The target was an anti-sigma factor antagonist from Alphaproteobacteria.

Target sequence: MDIERLEIDGVSVAAPVGRVDSNTARELETVLVPLFDEAKAIAVDFERLTYISSAGLRVVLIAAKLSKAKNVPLALSGLSQPVREVFQISGFAKLFAIHDNRAQAVAALAKS

Starting minibinder sequence: SRLRRRVLAAYNFFRDLKNIVRGGADQDGSPELFAIAEYLERVVKATKRRLEEVEAGLVDDRD

This is the structural model for those sequences.
């Protein structure tokens, strides 16, 4: 799985591409977890994500926990309608600042 | 049937997710995660009931 990584206005952006299943969830975790020791703020852009499993949601939950534990702001963006429904039905939408696109997530994080 | 497989998959997905969230809540003592785990428990129960209805032929095969 490809994970695009860049920095915009002091915000570290991670943008996974394709599907997050049990194998690729580990790859996403390996990229995200160290960022909480390095970045001032983190945006995860799901615009190019087509599918997320429960294992993928576990990684997103770990990120939420690290955000709180290390006081590193975290935002999500670009949830497709199927992925957005998973977040809504699971109750996960309540845990995150979710924006329509990457630019909005970065702008919100840069203000804090 | 296709409906049964979809409902079974949803049941398994939400059961796994509930266990993940419950484990996290137990580890951290987070009231927020406990609330989500309790919500997911209700989703799991509803999905299980729907699976039982589909297996018994009480629900139309539609999504």
């Amino acid at each position: 799985m490809d994970i695009e990584r860049l920095e915009i206005d002091g915000v570290s952006v991670a943008a996974p591409v394709g599907r997050v299943d049990s194998n690729t969830a580990r790859e996403l975790e390996t990229v995200l977890v160290p960022l909480f020791d390095e970045a001032k703020a983190i945006a995860v852009d799901f615009e190019r994500l087509t599918y997320i499993s429960s294992a993928g949601l576990r990684v997103v939950l770990i990120a939420a926990k690290l955000s709180k534990a290390k006081n590193v702001p975290l935002a999500l963006s670009g949830l497709s309608q199927p992925v957005r429904e998973v977040f809504q039905i699971s109750g996960f939408a309540k845990l995150f600042a979710i924006h329509d696109n990457r630019a909005q997530a970065v702008a919100a994080l840069a203000k804090s | 049937s296709r409906l049964r497989r979809r409902v079974l998959a949803a049941y398994n997905f939400f059961r796994d997710l509930k266990n993940i969230v419950r484990g996290g809540a137990d580890q951290d003592g987070s009231p927020e995660l406990f609330a989500i785990a309790e919500y997911l428990e209700r989703v799991v129960k509803a999905t299980k009931r729907r699976l039982e209805e589909v297996e018994a032929g009480l629900v139309d095969d539609r999504d």

All structures were computer models, and the effects on binding were predicted from them rather than measured.

In trial 1, the binder's F13E variant was predicted to engage the target less strongly than the starting design, which remained the incumbent. F13, in binder helix 1, had rested against target S53, S54, L57 and V86, whereas the variant could not be placed reliably. A charged carboxylate was probably a poor substitute for an aromatic ring on this partly nonpolar patch.

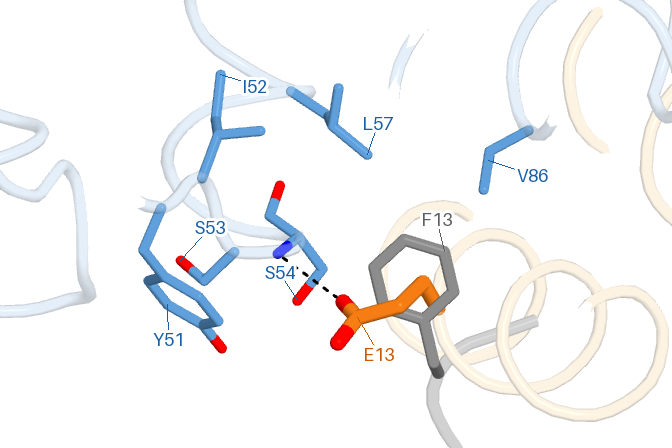
F13E near target S53, S54, L57 and V86, with the old side chain gray, the new one orange and target residues blue. These views use one predicted model apiece and draw its polar contacts as dashes; the discussion ignores those that don't recur across predictions.

In trial 2, the Y39L variant bound about as well in the model and was not kept. In binder helix 2, Y39 had touched target I89 and S90 and hydrogen-bonded to the I89 backbone. Leucine retained only the S90 contact, and binder L33 lost target L61. The contacts did not explain why these losses were tolerated.

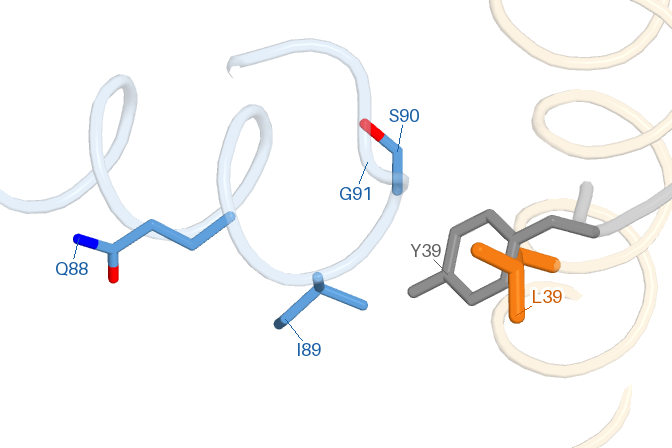
Y39L beside target Q88, I89, S90 and G91.

Trial 3 evaluated D28N, and the predicted effect on binding was unfavorable. D28, in binder helix 1, had lain against target K65 and formed a salt bridge with it. The variant's pose was uncertain, but asparagine is similar in size and neutral, which pointed to the lost charge as the cause.

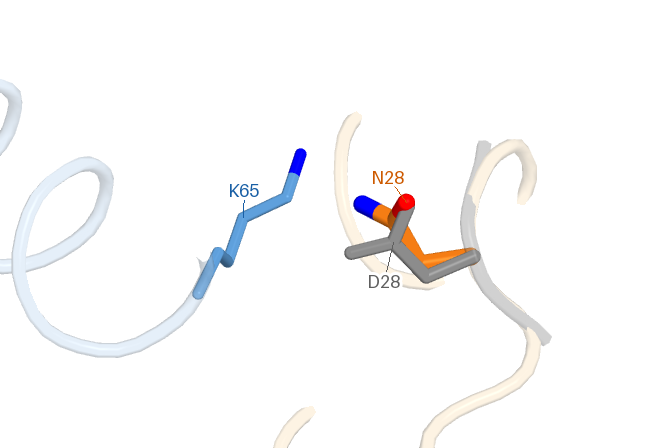
D28N near target K65, with the variant laid onto the earlier design's pose.

The I20N variant of trial 4 was expected to bind less tightly than the incumbent. I20, in binder helix 1, had packed against target S54 and R58, and no dependable pose emerged with asparagine. Arginine has a hydrocarbon stem beneath its charged tip, which may suit isoleucine better than a short polar amide.

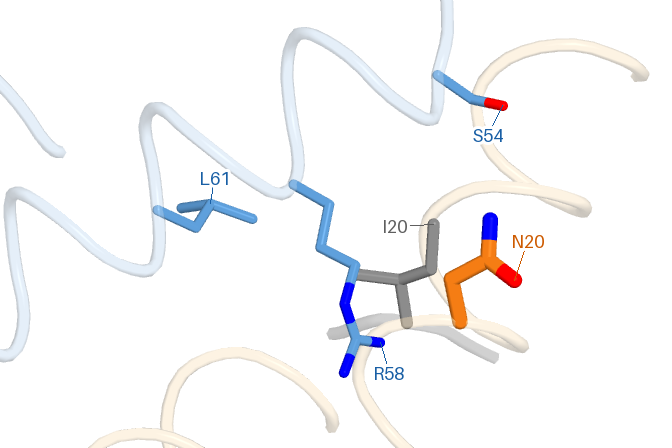
I20N among target S54, R58 and L61.

In trial 5, the I20D variant was computed to engage the target less strongly than the incumbent. Aspartate might in principle have paired with target R58, but the model gave no trustworthy placement. Together with I20N, this suggested that nonpolar packing against target S54 and R58 mattered more here than a complementary charge.

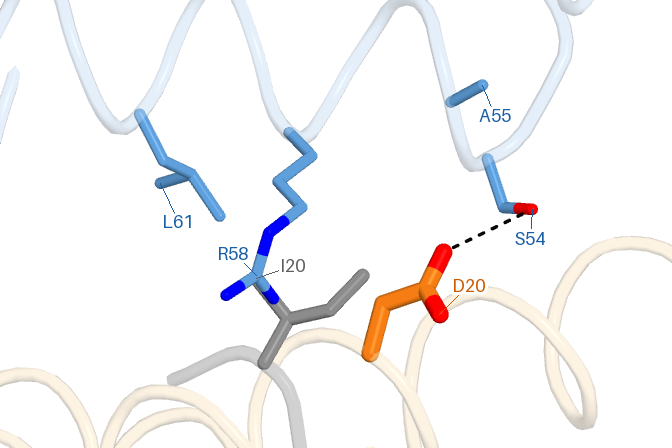
I20D among target S54, A55, R58 and L61.

In trial 6, the G24E variant was predicted to bind far better and became the incumbent. G24, in binder helix 1, had only grazed target K65. Glutamate formed salt bridges with target R58 and K65 and packed against L61, and a backbone hydrogen bond to K65 also appeared. It probably filled vacant space between two positive side chains, and replacing flexible glycine may also have steadied the helix.

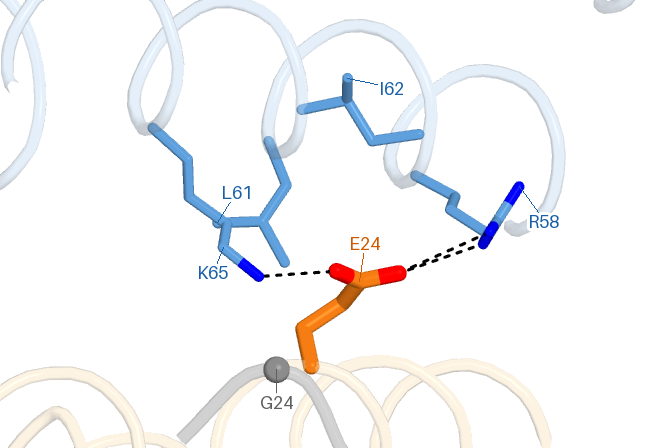
G24E near target R58, L61, I62 and K65.

Trial 7 tested V43F on the G24E background, and the computed effect was unfavorable. In binder helix 2, phenylalanine turned valine's marginal contact with target I89 into packing, and binder L17 gained target S90. However, binder Y39 lost both its packing and its hydrogen bond with I89, suggesting that the bulky ring displaced a useful neighbor.

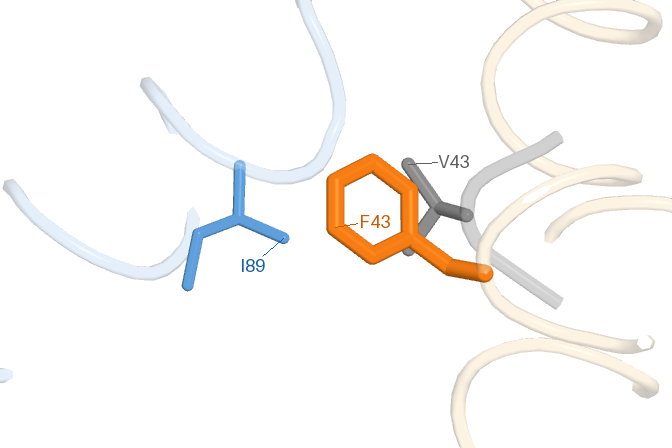
V43F beside target I89.

The D28L variant of trial 8 was expected to bind far less tightly than the incumbent. Leucine still lay against target K65 but could not form the salt bridge. With both a polar and a nonpolar neutral replacement faring worse, the negative charge appeared to be what this position supplied.

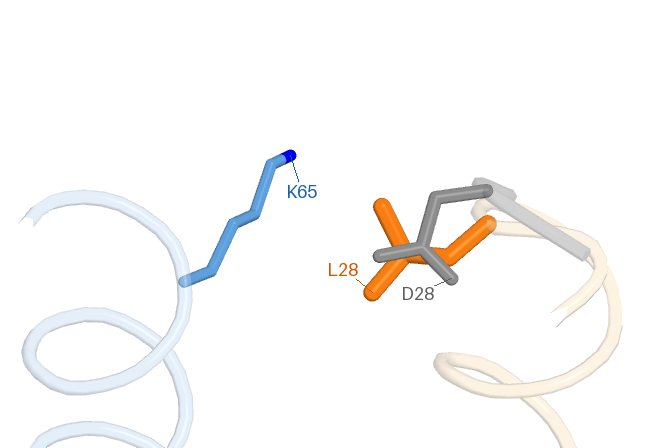
D28L beside target K65.

In trial 9, the Y39H variant was predicted to engage the target more strongly than the incumbent, and the mutation was carried forward with G24E. Histidine kept the hydrogen bond to the target I89 backbone and the contact with S90. It no longer packed against I89, but binder V43 now did. The smaller ring may have made room for valine while retaining a hydrogen-bond donor, which leucine had lacked.

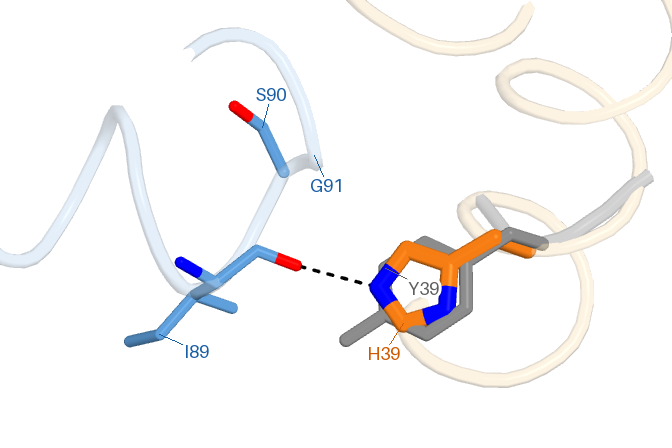
Y39H beside target I89, S90 and G91.

In trial 10, the I36S variant bound far worse in the model. I36, in binder helix 2, had rested on target L95. Serine exchanged that contact for a hydrogen bond to the backbone of target S90, which apparently did not compensate for the loss of nonpolar bulk.

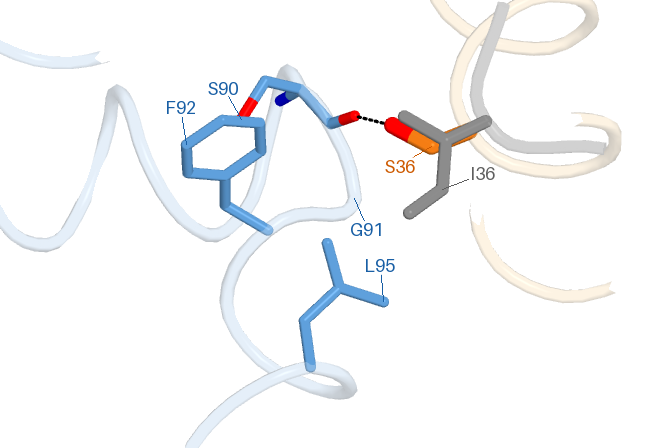
I36S near target S90, G91, F92 and L95.

Trial 11 evaluated I36K, and the prediction was unfavorable. Lysine kept the contact with target L95 and added G91, while binder L33 lost its hold on L95. The long stem may have replaced some of isoleucine's packing, as serine could not, at the cost of bringing a charge to a largely nonpolar surface.

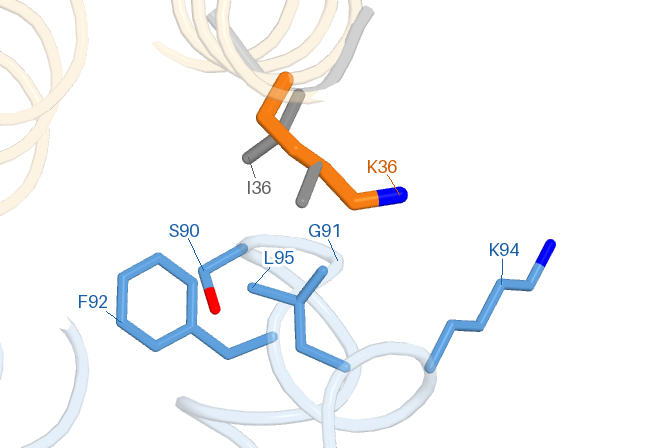
I36K near target G91, F92, K94 and L95.

The R62D variant of trial 12 was expected to bind about as well as the incumbent and was not retained. The position lay in a loop near the binder's C terminus, where neither residue made a lasting target contact, so the charge reversal presumably had little to act on.

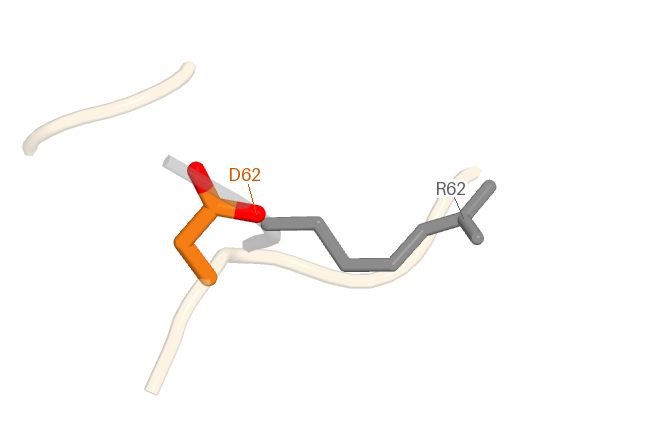
R62D, with no target residue near enough to be drawn.

In trial 13, the I36L variant was computed to engage the target more strongly than the incumbent, and the mutation joined G24E and Y39H. Packing at this position moved from target L95 to G91 and F92, and binder F14 gained target S90. Binder E24 lost the backbone hydrogen bond to target K65, and binder L33 lost target L95. Leucine matches isoleucine in size but branches farther from the backbone, which may have fitted this part of the target better.

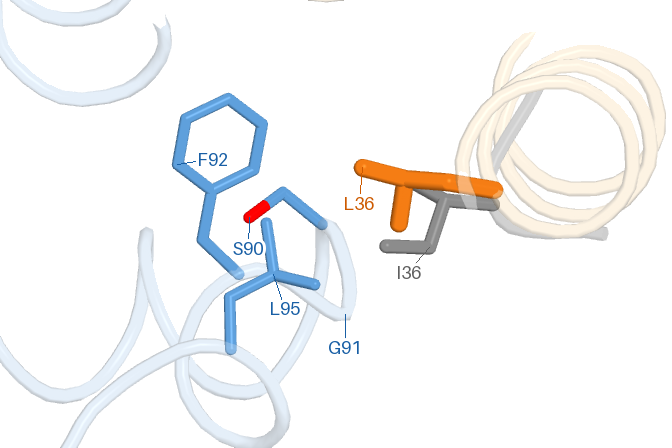
I36L near target S90, G91, F92 and L95.

In trial 14, the F14I variant was predicted to bind far worse. F14, in binder helix 1, had covered target I89 and S90, whereas isoleucine only brushed V86 and S90. Binder F13 lost target S54 and binder V43 lost target I89, although binder L36 gained target L95. The shorter side chain probably lacked the ring's reach and loosened the surrounding packing.

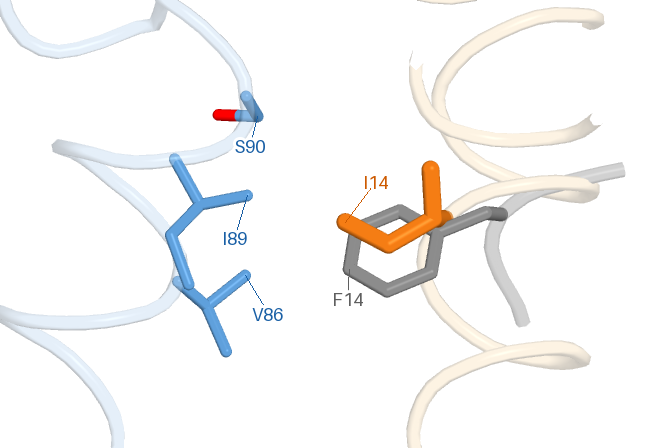
F14I near target V86, I89 and S90.

Trial 15 evaluated E24Y, and the predicted effect was neutral, so E24 stayed. Tyrosine gave up the salt bridges to target R58 and K65, but hydrogen-bonded to R58 and lay across R58, L61, I62 and K65. Binder L33 lost its contact with target K65. Broader packing apparently offset the missing charge, suggesting that the gain over glycine did not require an acidic residue.

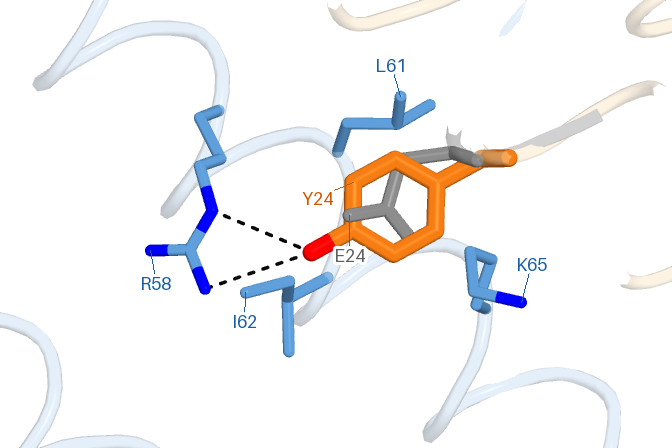
E24Y near target R58, L61, I62 and K65.

The F13I variant of trial 16 was expected to bind less tightly than the incumbent. Isoleucine kept target L57 but lost S53, S54 and V86, and binder V21 lost target F92. Binder F14 picked up target V86, and binder D16 packed against and hydrogen-bonded to target S54, evidently without making up the difference. Nonpolar character alone seemed insufficient without the ring's breadth.

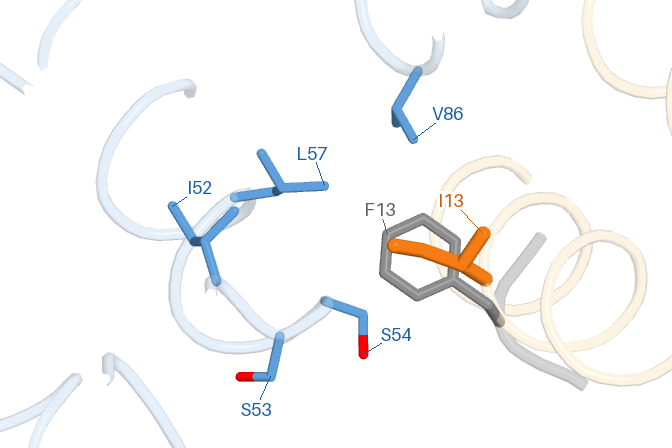
F13I near target S53, S54, L57 and V86.

In trial 17, R62D was made on the updated incumbent, and the variant was predicted to engage the target about as strongly. Again, neither arginine nor aspartate in this binder loop stayed in contact with the target, and the mutation was not kept.

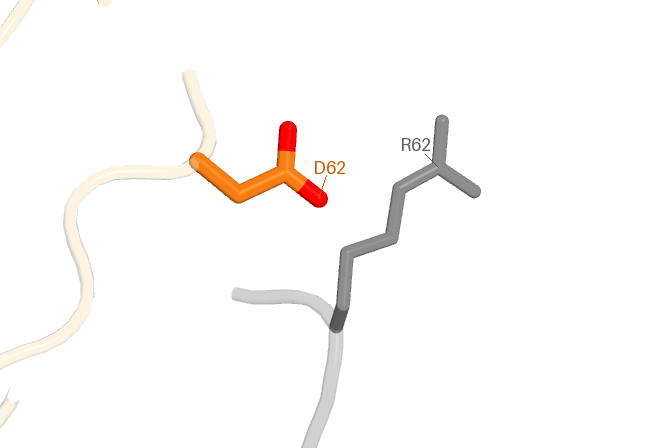
R62D, with the old binder laid onto the new pose and no target residue near enough to be drawn.

The best design overall was G24E+I36L+Y39H. It was predicted to bind far better than the starting design, and its interface was modelled with confidence.

Final sequence: SRLRRRVLAAYNFFRDLKNIVRGEADQDGSPELFALAEHLERVVKATKRRLEEVEAGLVDDRD

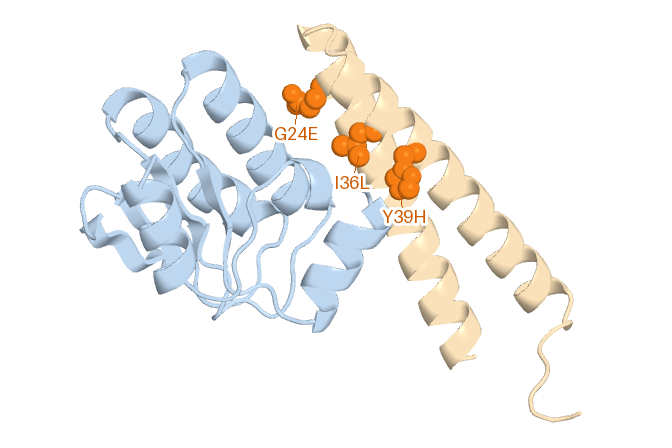
The whole final complex, with the target pale blue, the binder pale orange and side chains that differ from the start as orange spheres.

The predictions favored a largely nonpolar binder face with acidic residues opposite the target's positive charges. On binder helix 1, they favored aromatic rings at F13, against target S53, S54, L57 and V86, and at F14, against target I89 and S90. Nonpolar I20 suited target S54 and R58, and acidic D28 suited target K65. Binder position 24 did best with a side chain able to reach target R58, L61 and K65, whether glutamate or tyrosine.

On binder helix 2, they favored leucine at 36 against target G91 and F92, histidine at 39 bonding to the target I89 backbone, and compact valine at 43. Binder L17, V21, L33 and L40 added packing, and E32 paired with target K68, but these positions were not varied. The predictions disfavored replacing the rings at binder positions 13 and 14, placing polar or charged residues at 20 or 36, neutralizing 28, leaving glycine at 24 and adding a bulky ring at 43.